# Fitting a helical minibinder to a DinB family protein

Tryptophan, leucine, isoleucine and valine offer a binder greasy surfaces to rest on, but at this site on a DinB family protein from Ferruginibacter sp. they are mixed in with lysines, glutamates and loop backbone. The chemical problem is to cover the nonpolar parts without stranding the polar ones, which give up contact with water when they are buried.

The target sequence: MKKILLTYAAYNVWANQRMVDCVTNLSDEQIHKQINSSFGSVYAMLGHLWDVESIWWQRVKLNELVEWPGVKFSGSVLELCNHLMHQSKQWKEWIDIATETVLEHEFIYKNSKKEQFKQPVSEALHHLFNHQTFHRGQLITMLKQVGVTELPNTDLIAFYRKK

The starting design, an 83-residue minibinder: RDFESITRRELRGRRRVEAMLEYLRHIARFGGMPPDMEADLDEAADILENDDLEAAIDKLLELAERSPAVANLLRAARANVPQ

Co-folded model of the target and the binder:
């Protein structure tokens, strides 16, 4: 269990870094352009990527109330990307030090509708990294729509080949 | 039936208490708890290491009154999790 989750966390750092390298070279116009998607802009999608990683971080730390930092954020895209990368690296480190006992442990959290759930940490983390992979796919499409021609390759198999 | 009596019944096993302490100490390493709480968790682990399971449970119940994180984990250890 731990080996697969740790590898997925390492992939998440690598994939987010490749997205960040692309995004930080874009103009303010490209970053903030309203796109016909559920997240509106590249900036807003980056905010969502950070939100999801932060929400689960707060949940596994057993915070009673969780905050959506990306929704409230109004700084530069560089600052936003730094926050995302910091959180992703914290996840990798947290998992790297964790025992199998920690990863198998159950915790309680509430969703935005205040519904209560009990979950093994391992299932929450598997969901987190899968969720981020889905949204990075959406972000690739959004990058094309704002005129990016050299799109980052974030295929999981590409990550494995570099090892 | 209050939280304490139900929790003692559900925490009968040494292994369950060990797993909880391991989790709490893990999240504490990443700044999840104030320094006095970390010391209290270390004390609970020492109590358990000296085979006093009941005293270790007493310590965790005391911490649950001051820490939502400890209370969360004690509730998760129960067979039924009320909403």

The binder's helix 2 lies against the target's W94, I97 and V102 and reaches over to L62. Its helix 5 also meets L62 and runs along the target strand carrying F107 and I108, while its tail lies by the target's Q116 and K118.

All structures and changes in binding here come from computation, and none has been measured. In each trial a script makes one mutation in the template, meaning the best binder so far, and the result is compared with that template.

## Along the target's strand and helical rim

Trial 1 changes A to G at position 76, in helix 5. The alanine rests on the target's F107 and I108, and its backbone hydrogen-bonds to K118. Predicted affinity is about the same, and the template stands. Glycine only grazes the target's I108 and K118, and other contacts fall away, including a hydrogen bond from the binder's N72 to the backbone of the target's I108. These losses do not explain the level result.

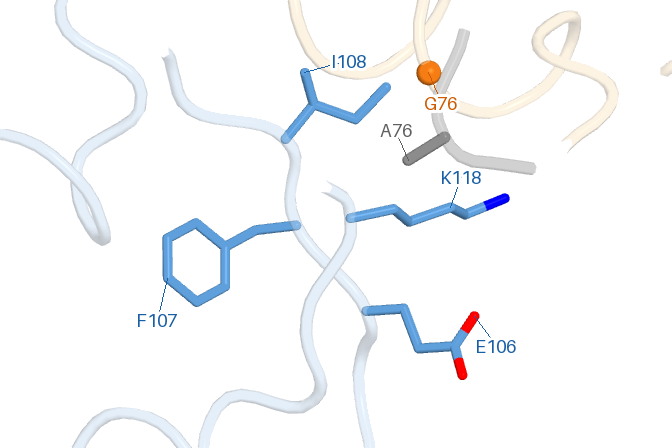
A to G at position 76 beside the target's F107, I108 and K118, with the old side chain gray, the new one orange and target residues blue. Throughout, dashed lines are the polar contacts of just the one model drawn; some don't hold up in repeat predictions, and the text doesn't count them.

Trial 2 puts E to I at position 22, in helix 2, where glutamate hydrogen-bonds to the target's T99 and lies against T99, T101 and V102. The variant has lower predicted affinity and is dropped. Isoleucine touches only the target's T101, and the binder's N72 loses its hold on the target's L62 and I108. This threonine-lined rim probably suits a flexible side chain that can accept a hydrogen bond.

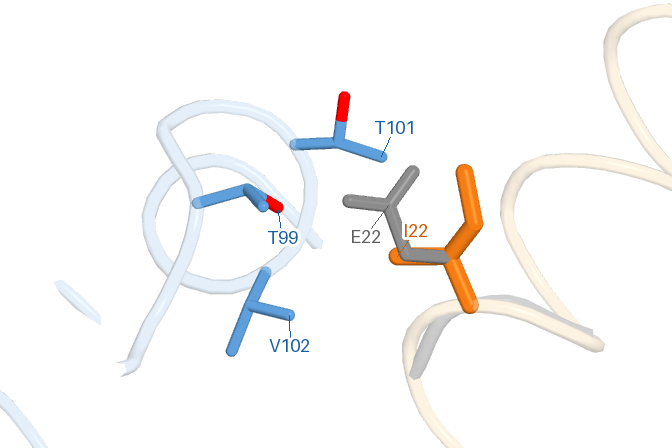
E to I at position 22, with the target's T99, T101 and V102.

Back in helix 5, trial 3 is R to Y at position 75. The arginine just brushes the target's I108. Predicted affinity hardly moves, so arginine stays. The tyrosine ring does settle on I108, but the binder's N72 and A76 give up some of their packing, and the gain and losses may cancel.

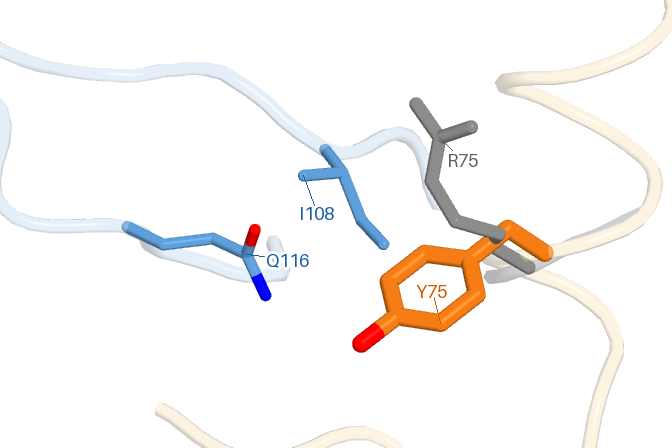
R to Y at position 75, near the target's I108 and Q116.

## Against the target's K61 and L62

Trial 4 shortens I to V at position 27, in helix 2. Isoleucine sits against the target's K61, L62 and W94. There is no real change in predicted affinity, and the template is kept. Valine reaches only K61, while the binder's R29 picks up the target's I97 and the backbone of its A79 bonds to the target's K118. A smaller side chain with the same branching seems to be tolerated.

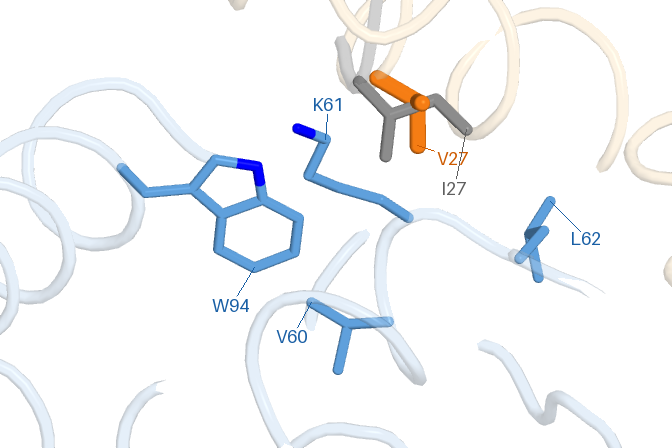
I to V at position 27, among the target's V60, K61, L62 and W94.

Trial 5 replaces the same isoleucine, with the same neighbors, by a longer chain: I to M at position 27. Predicted affinity is lower, and isoleucine remains. Methionine touches the target's K61 and L62 but not W94, and the binder's N72 comes away from the target's L62 and I108. Valine also let go of W94, so that loss is an unlikely explanation. The long, unbranched shape may be the problem.

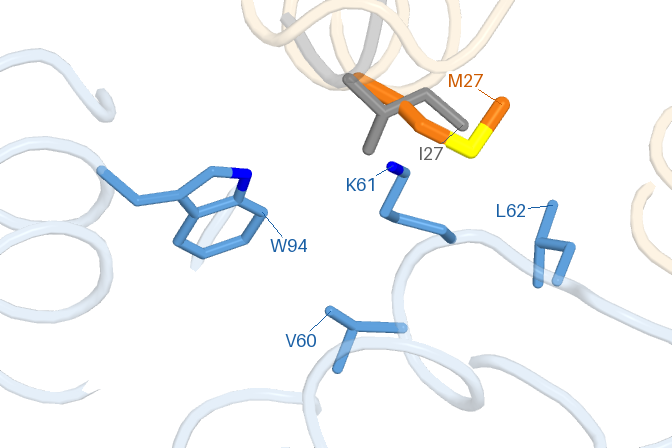
I to M at position 27, with the target's V60, K61, L62 and W94.

## The binder's tail and helix 3

Trial 6 makes P to V at position 82, in the tail, where the proline's backbone hydrogen-bonds to the target's Q116. Predicted affinity is essentially unchanged, and proline is retained. Valine loses the bond and makes only glancing contact with Q116. An exposed bond near a chain end may be worth little, because water can readily take its place.

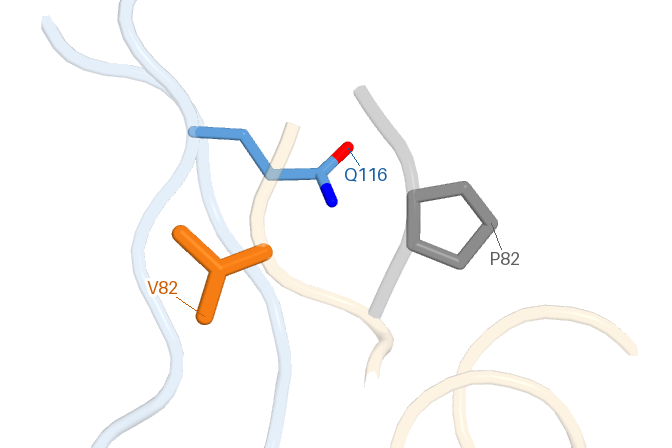
P to V at position 82 by the target's Q116, with the old binder laid onto the new pose.

Trial 7 is A to T at position 44, in helix 3, where alanine has no lasting contact with the target. Predicted affinity is higher, and this design becomes the template. Threonine makes no steady contact either, but the binder's L73 now packs against the target's F107. A small shift in how the helices sit together could be responsible, though the contacts do not show how.

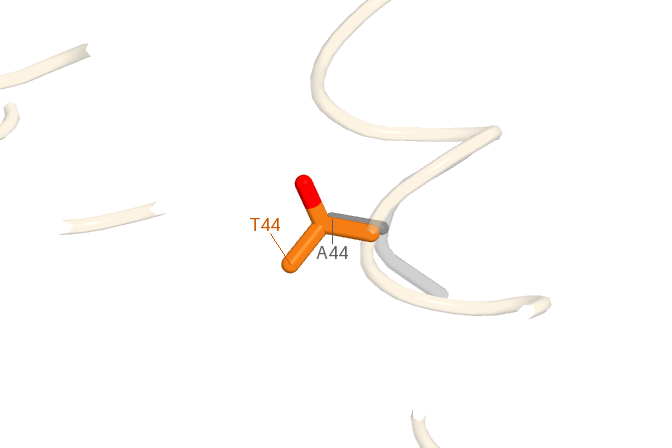
A to T at position 44, with no target residue close enough to be drawn.

## The patch around W94 and the seat by H105

Trial 8 changes H to L at position 26, in helix 2. The histidine hydrogen-bonds to the backbone of the target's W94 and lies on W94, I97, A98 and V102. The mutation gives higher predicted affinity and joins T44 in the template. Leucine keeps W94, I97 and A98, giving up the bond and V102, and the binder's Y23 gains the target's F107. On such a nonpolar patch, histidine's hydrogen bond probably fails to repay the cost of stripping water from its ring, a cost leucine avoids.

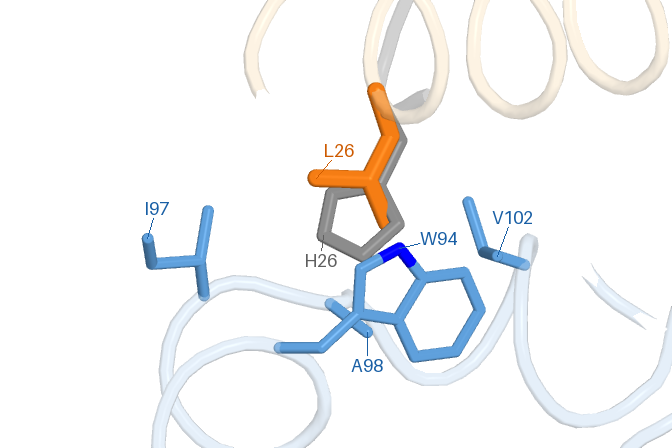
H to L at position 26, against the target's W94, I97, A98 and V102.

Trial 9 takes L to S at position 73, in helix 5, where leucine nestles among the target's L62, H105 and F107. Predicted affinity is far lower, so leucine stays. Serine hydrogen-bonds to H105 but loses all of that packing, and the binder's Y23 parts from the target's V102. The likely cause is a gap in the hydrophobic center of the interface, for which a new hydrogen bond is poor compensation.

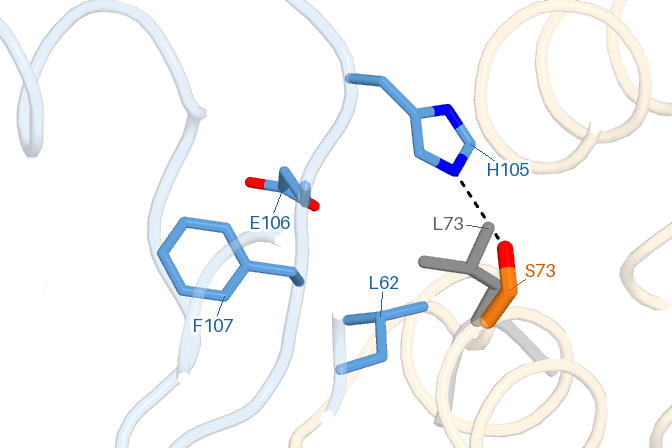
L to S at position 73, with the target's L62, H105, E106 and F107.

Trial 10 tries L to V at position 26, whose leucine covers the target's W94, I97 and A98. The template keeps its leucine, as predicted affinity is lower with valine. The shorter side chain still meets W94 and I97 but misses A98. The patch appears to reward reach as well as nonpolar character, and valine is also a poorer helix former.

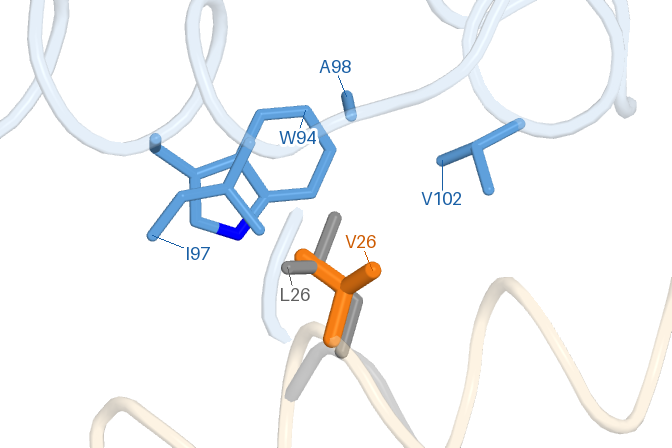
L to V at position 26, beside the target's W94, I97, A98 and V102.

Trial 11 introduces M to W at position 20, in helix 2. Methionine makes only faint contact with the target's H105. The result is a much lower predicted affinity, and the variant is discarded. Tryptophan packs against H105, but the binder's L73 loses the target's F107, and the backbone of its R78 no longer bonds to the target's K118. The bulky ring may make its own contact by pushing helix 5 and the tail out of position.

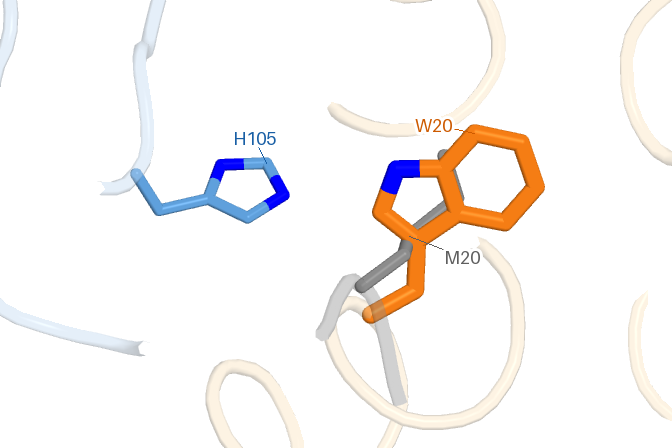
M to W at position 20, next to the target's H105.

## Around the target's I108

Trial 12 lengthens N to Q at position 72, in helix 5. Asparagine lies against the target's L62 and I108 and hydrogen-bonds to the backbone of I108. Predicted affinity comes out lower, leaving the template as it is. Glutamine keeps the packing but not the bond, and the binder's L73 slips off the target's F107. The extra methylene probably carries the amide past its partner. The bond may not be the whole story, since it also vanished in trial 1 without a predicted penalty.

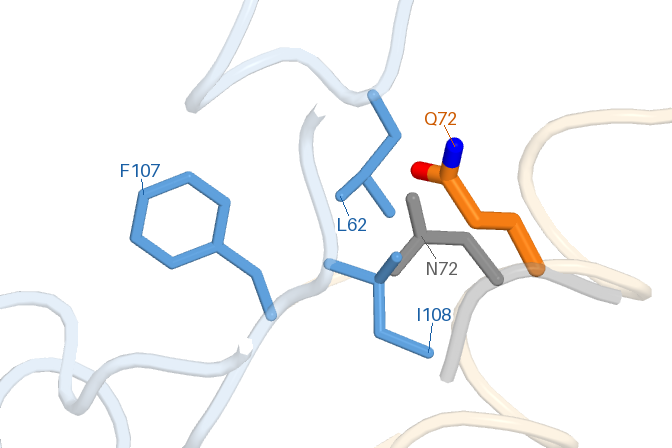
N to Q at position 72, with the target's L62, F107 and I108.

Trial 13 adds a negative charge to the tail with N to D at position 80, a residue with no regular target contact. Predicted affinity stays level, and the mutation is not kept. Aspartate also stays clear of the target. The binder's R75 now packs on the target's I108 and bonds to Q116, and the backbone of the binder's V81 bonds to the target's K118. These additions at the edge seem to count for little.

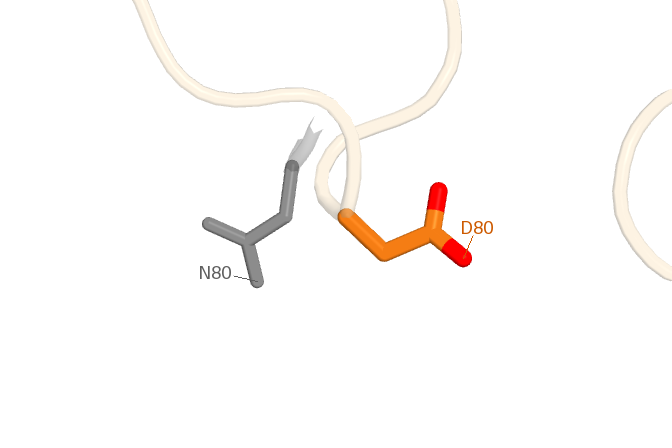
N to D at position 80, with no target residue near enough to be drawn.

## Along the face of helix 2

Trial 14 is I to Q at position 27, where isoleucine in the current template touches the target's K61 and L62. Glutamine brings lower predicted affinity and is set aside. It hydrogen-bonds to the backbone of the target's V60 and keeps K61, but leaves L62. Together with valine and methionine, this suggests a preference for a compact side chain that branches close to the backbone.

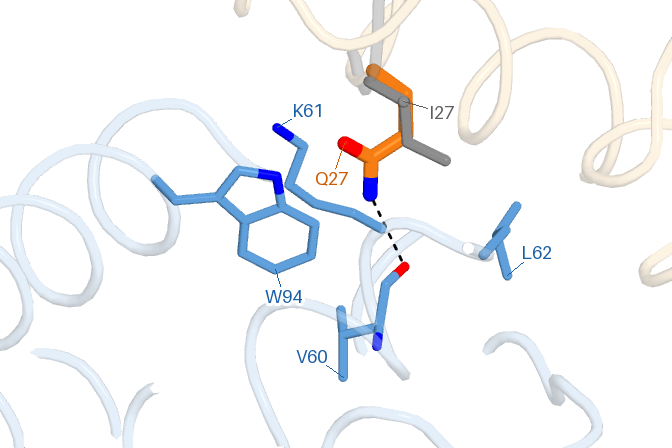
I to Q at position 27, among the target's V60, K61, L62 and W94.

Trial 15 makes M to F at position 20, replacing the methionine that skims the target's H105. Predicted affinity is lower, so methionine is kept. Like tryptophan, phenylalanine packs on H105 while the binder's L73 loses the target's F107. The smaller ring carries the smaller penalty, which fits crowding as the cause.

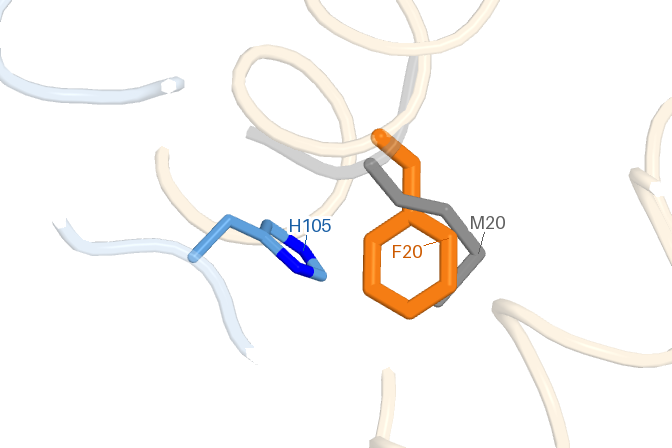
M to F at position 20, beside the target's H105.

Trial 16 changes E to Y at position 22. The glutamate still bonds to the target's T99 and rests on T99, T101 and V102. This time predicted affinity is far lower, and the template is unchanged. The variant cannot be placed on the target with confidence, so there are no new contacts to interpret. Both replacements at this position remove the carboxylate, which suggests that it matters, and a rigid ring may also be hard to fit.

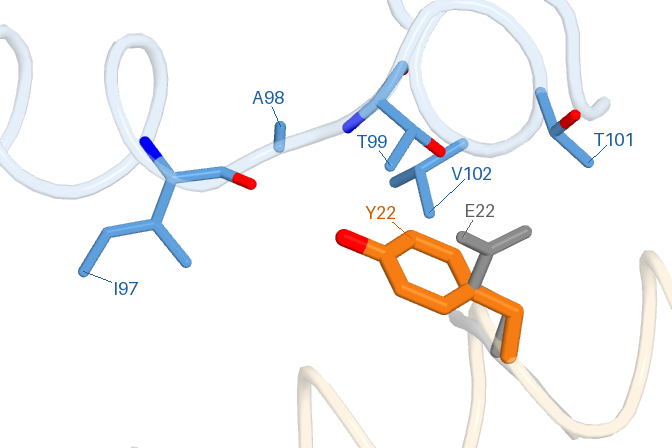
E to Y at position 22 near the target's T99, T101 and V102, with the variant laid onto the earlier design's pose.

Trial 17 enlarges Y to W at position 23, in helix 2. Tyrosine hydrogen-bonds to the backbone of the target's V60 and is surrounded by L62, W94, V102, H105, F107 and V121. Predicted affinity is sharply lower, and tyrosine stays. Tryptophan keeps the bond and most of those neighbors, trading W94 for E106. However, the binder's L73 loses the target's H105 and F107, and its E22 loses the target's T101. The pocket seems already full, so a larger ring displaces the binder residues around it.

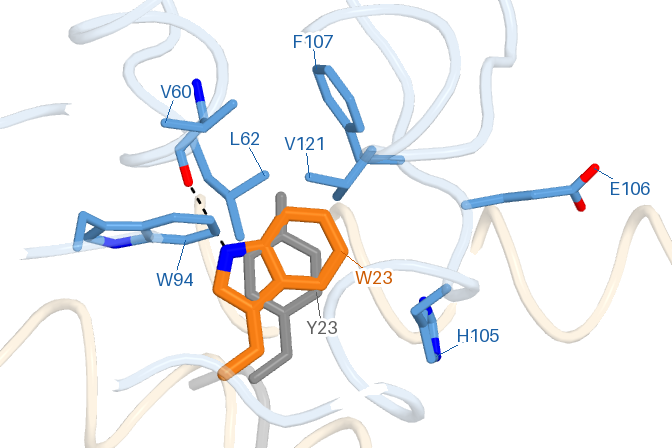
Y to W at position 23, with the target's V60, L62, W94, H105, E106, F107 and V121.

## The whole interface

The best design carries A to T at position 44 and H to L at position 26. Its predicted affinity is far higher than the starting design's, and its modelled interface is a confident one.

Its sequence: RDFESITRRELRGRRRVEAMLEYLRLIARFGGMPPDMEADLDETADILENDDLEAAIDKLLELAERSPAVANLLRAARANVPQ

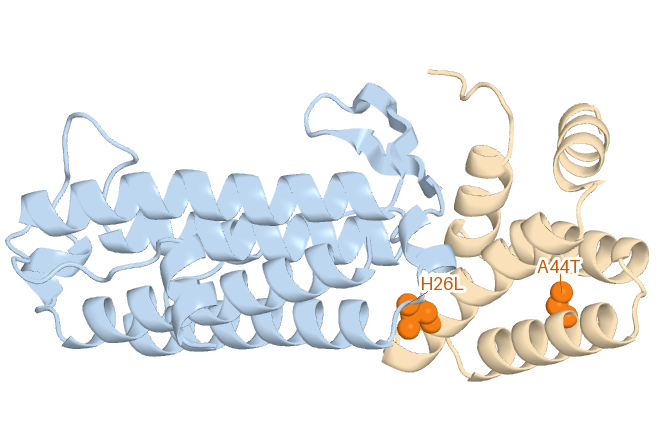
The final complex, with the target pale blue, the binder pale orange and the side chains that differ from the start as orange spheres.

The predictions favor a closely fitted nonpolar center. On the binder, that means tyrosine at 23 in the pocket by the target's V60 and H105, leucine at 73 against the target's L62, H105 and F107, and leucine at 26 across the target's W94, I97 and A98. Position 27 does best with isoleucine or valine. The binder's F30 also lies on the target's W57 and W94, but its contribution is untested.

Around that center, the predictions favor glutamate at 22 for the target's T99 and asparagine at 72 for the backbone of the target's I108. Threonine at 44 appears to help indirectly, while binder positions 75, 76, 80 and 82 tolerate the replacements tried without gaining from them.

The predicted losses warn against aromatic rings at 20 or 22, a larger ring at 23, long unbranched chains at 27, and smaller side chains at 26 or 73. Above all, they argue against giving up nonpolar packing for a hydrogen bond, or adding bulk that lifts the binder's L73 off the target's F107.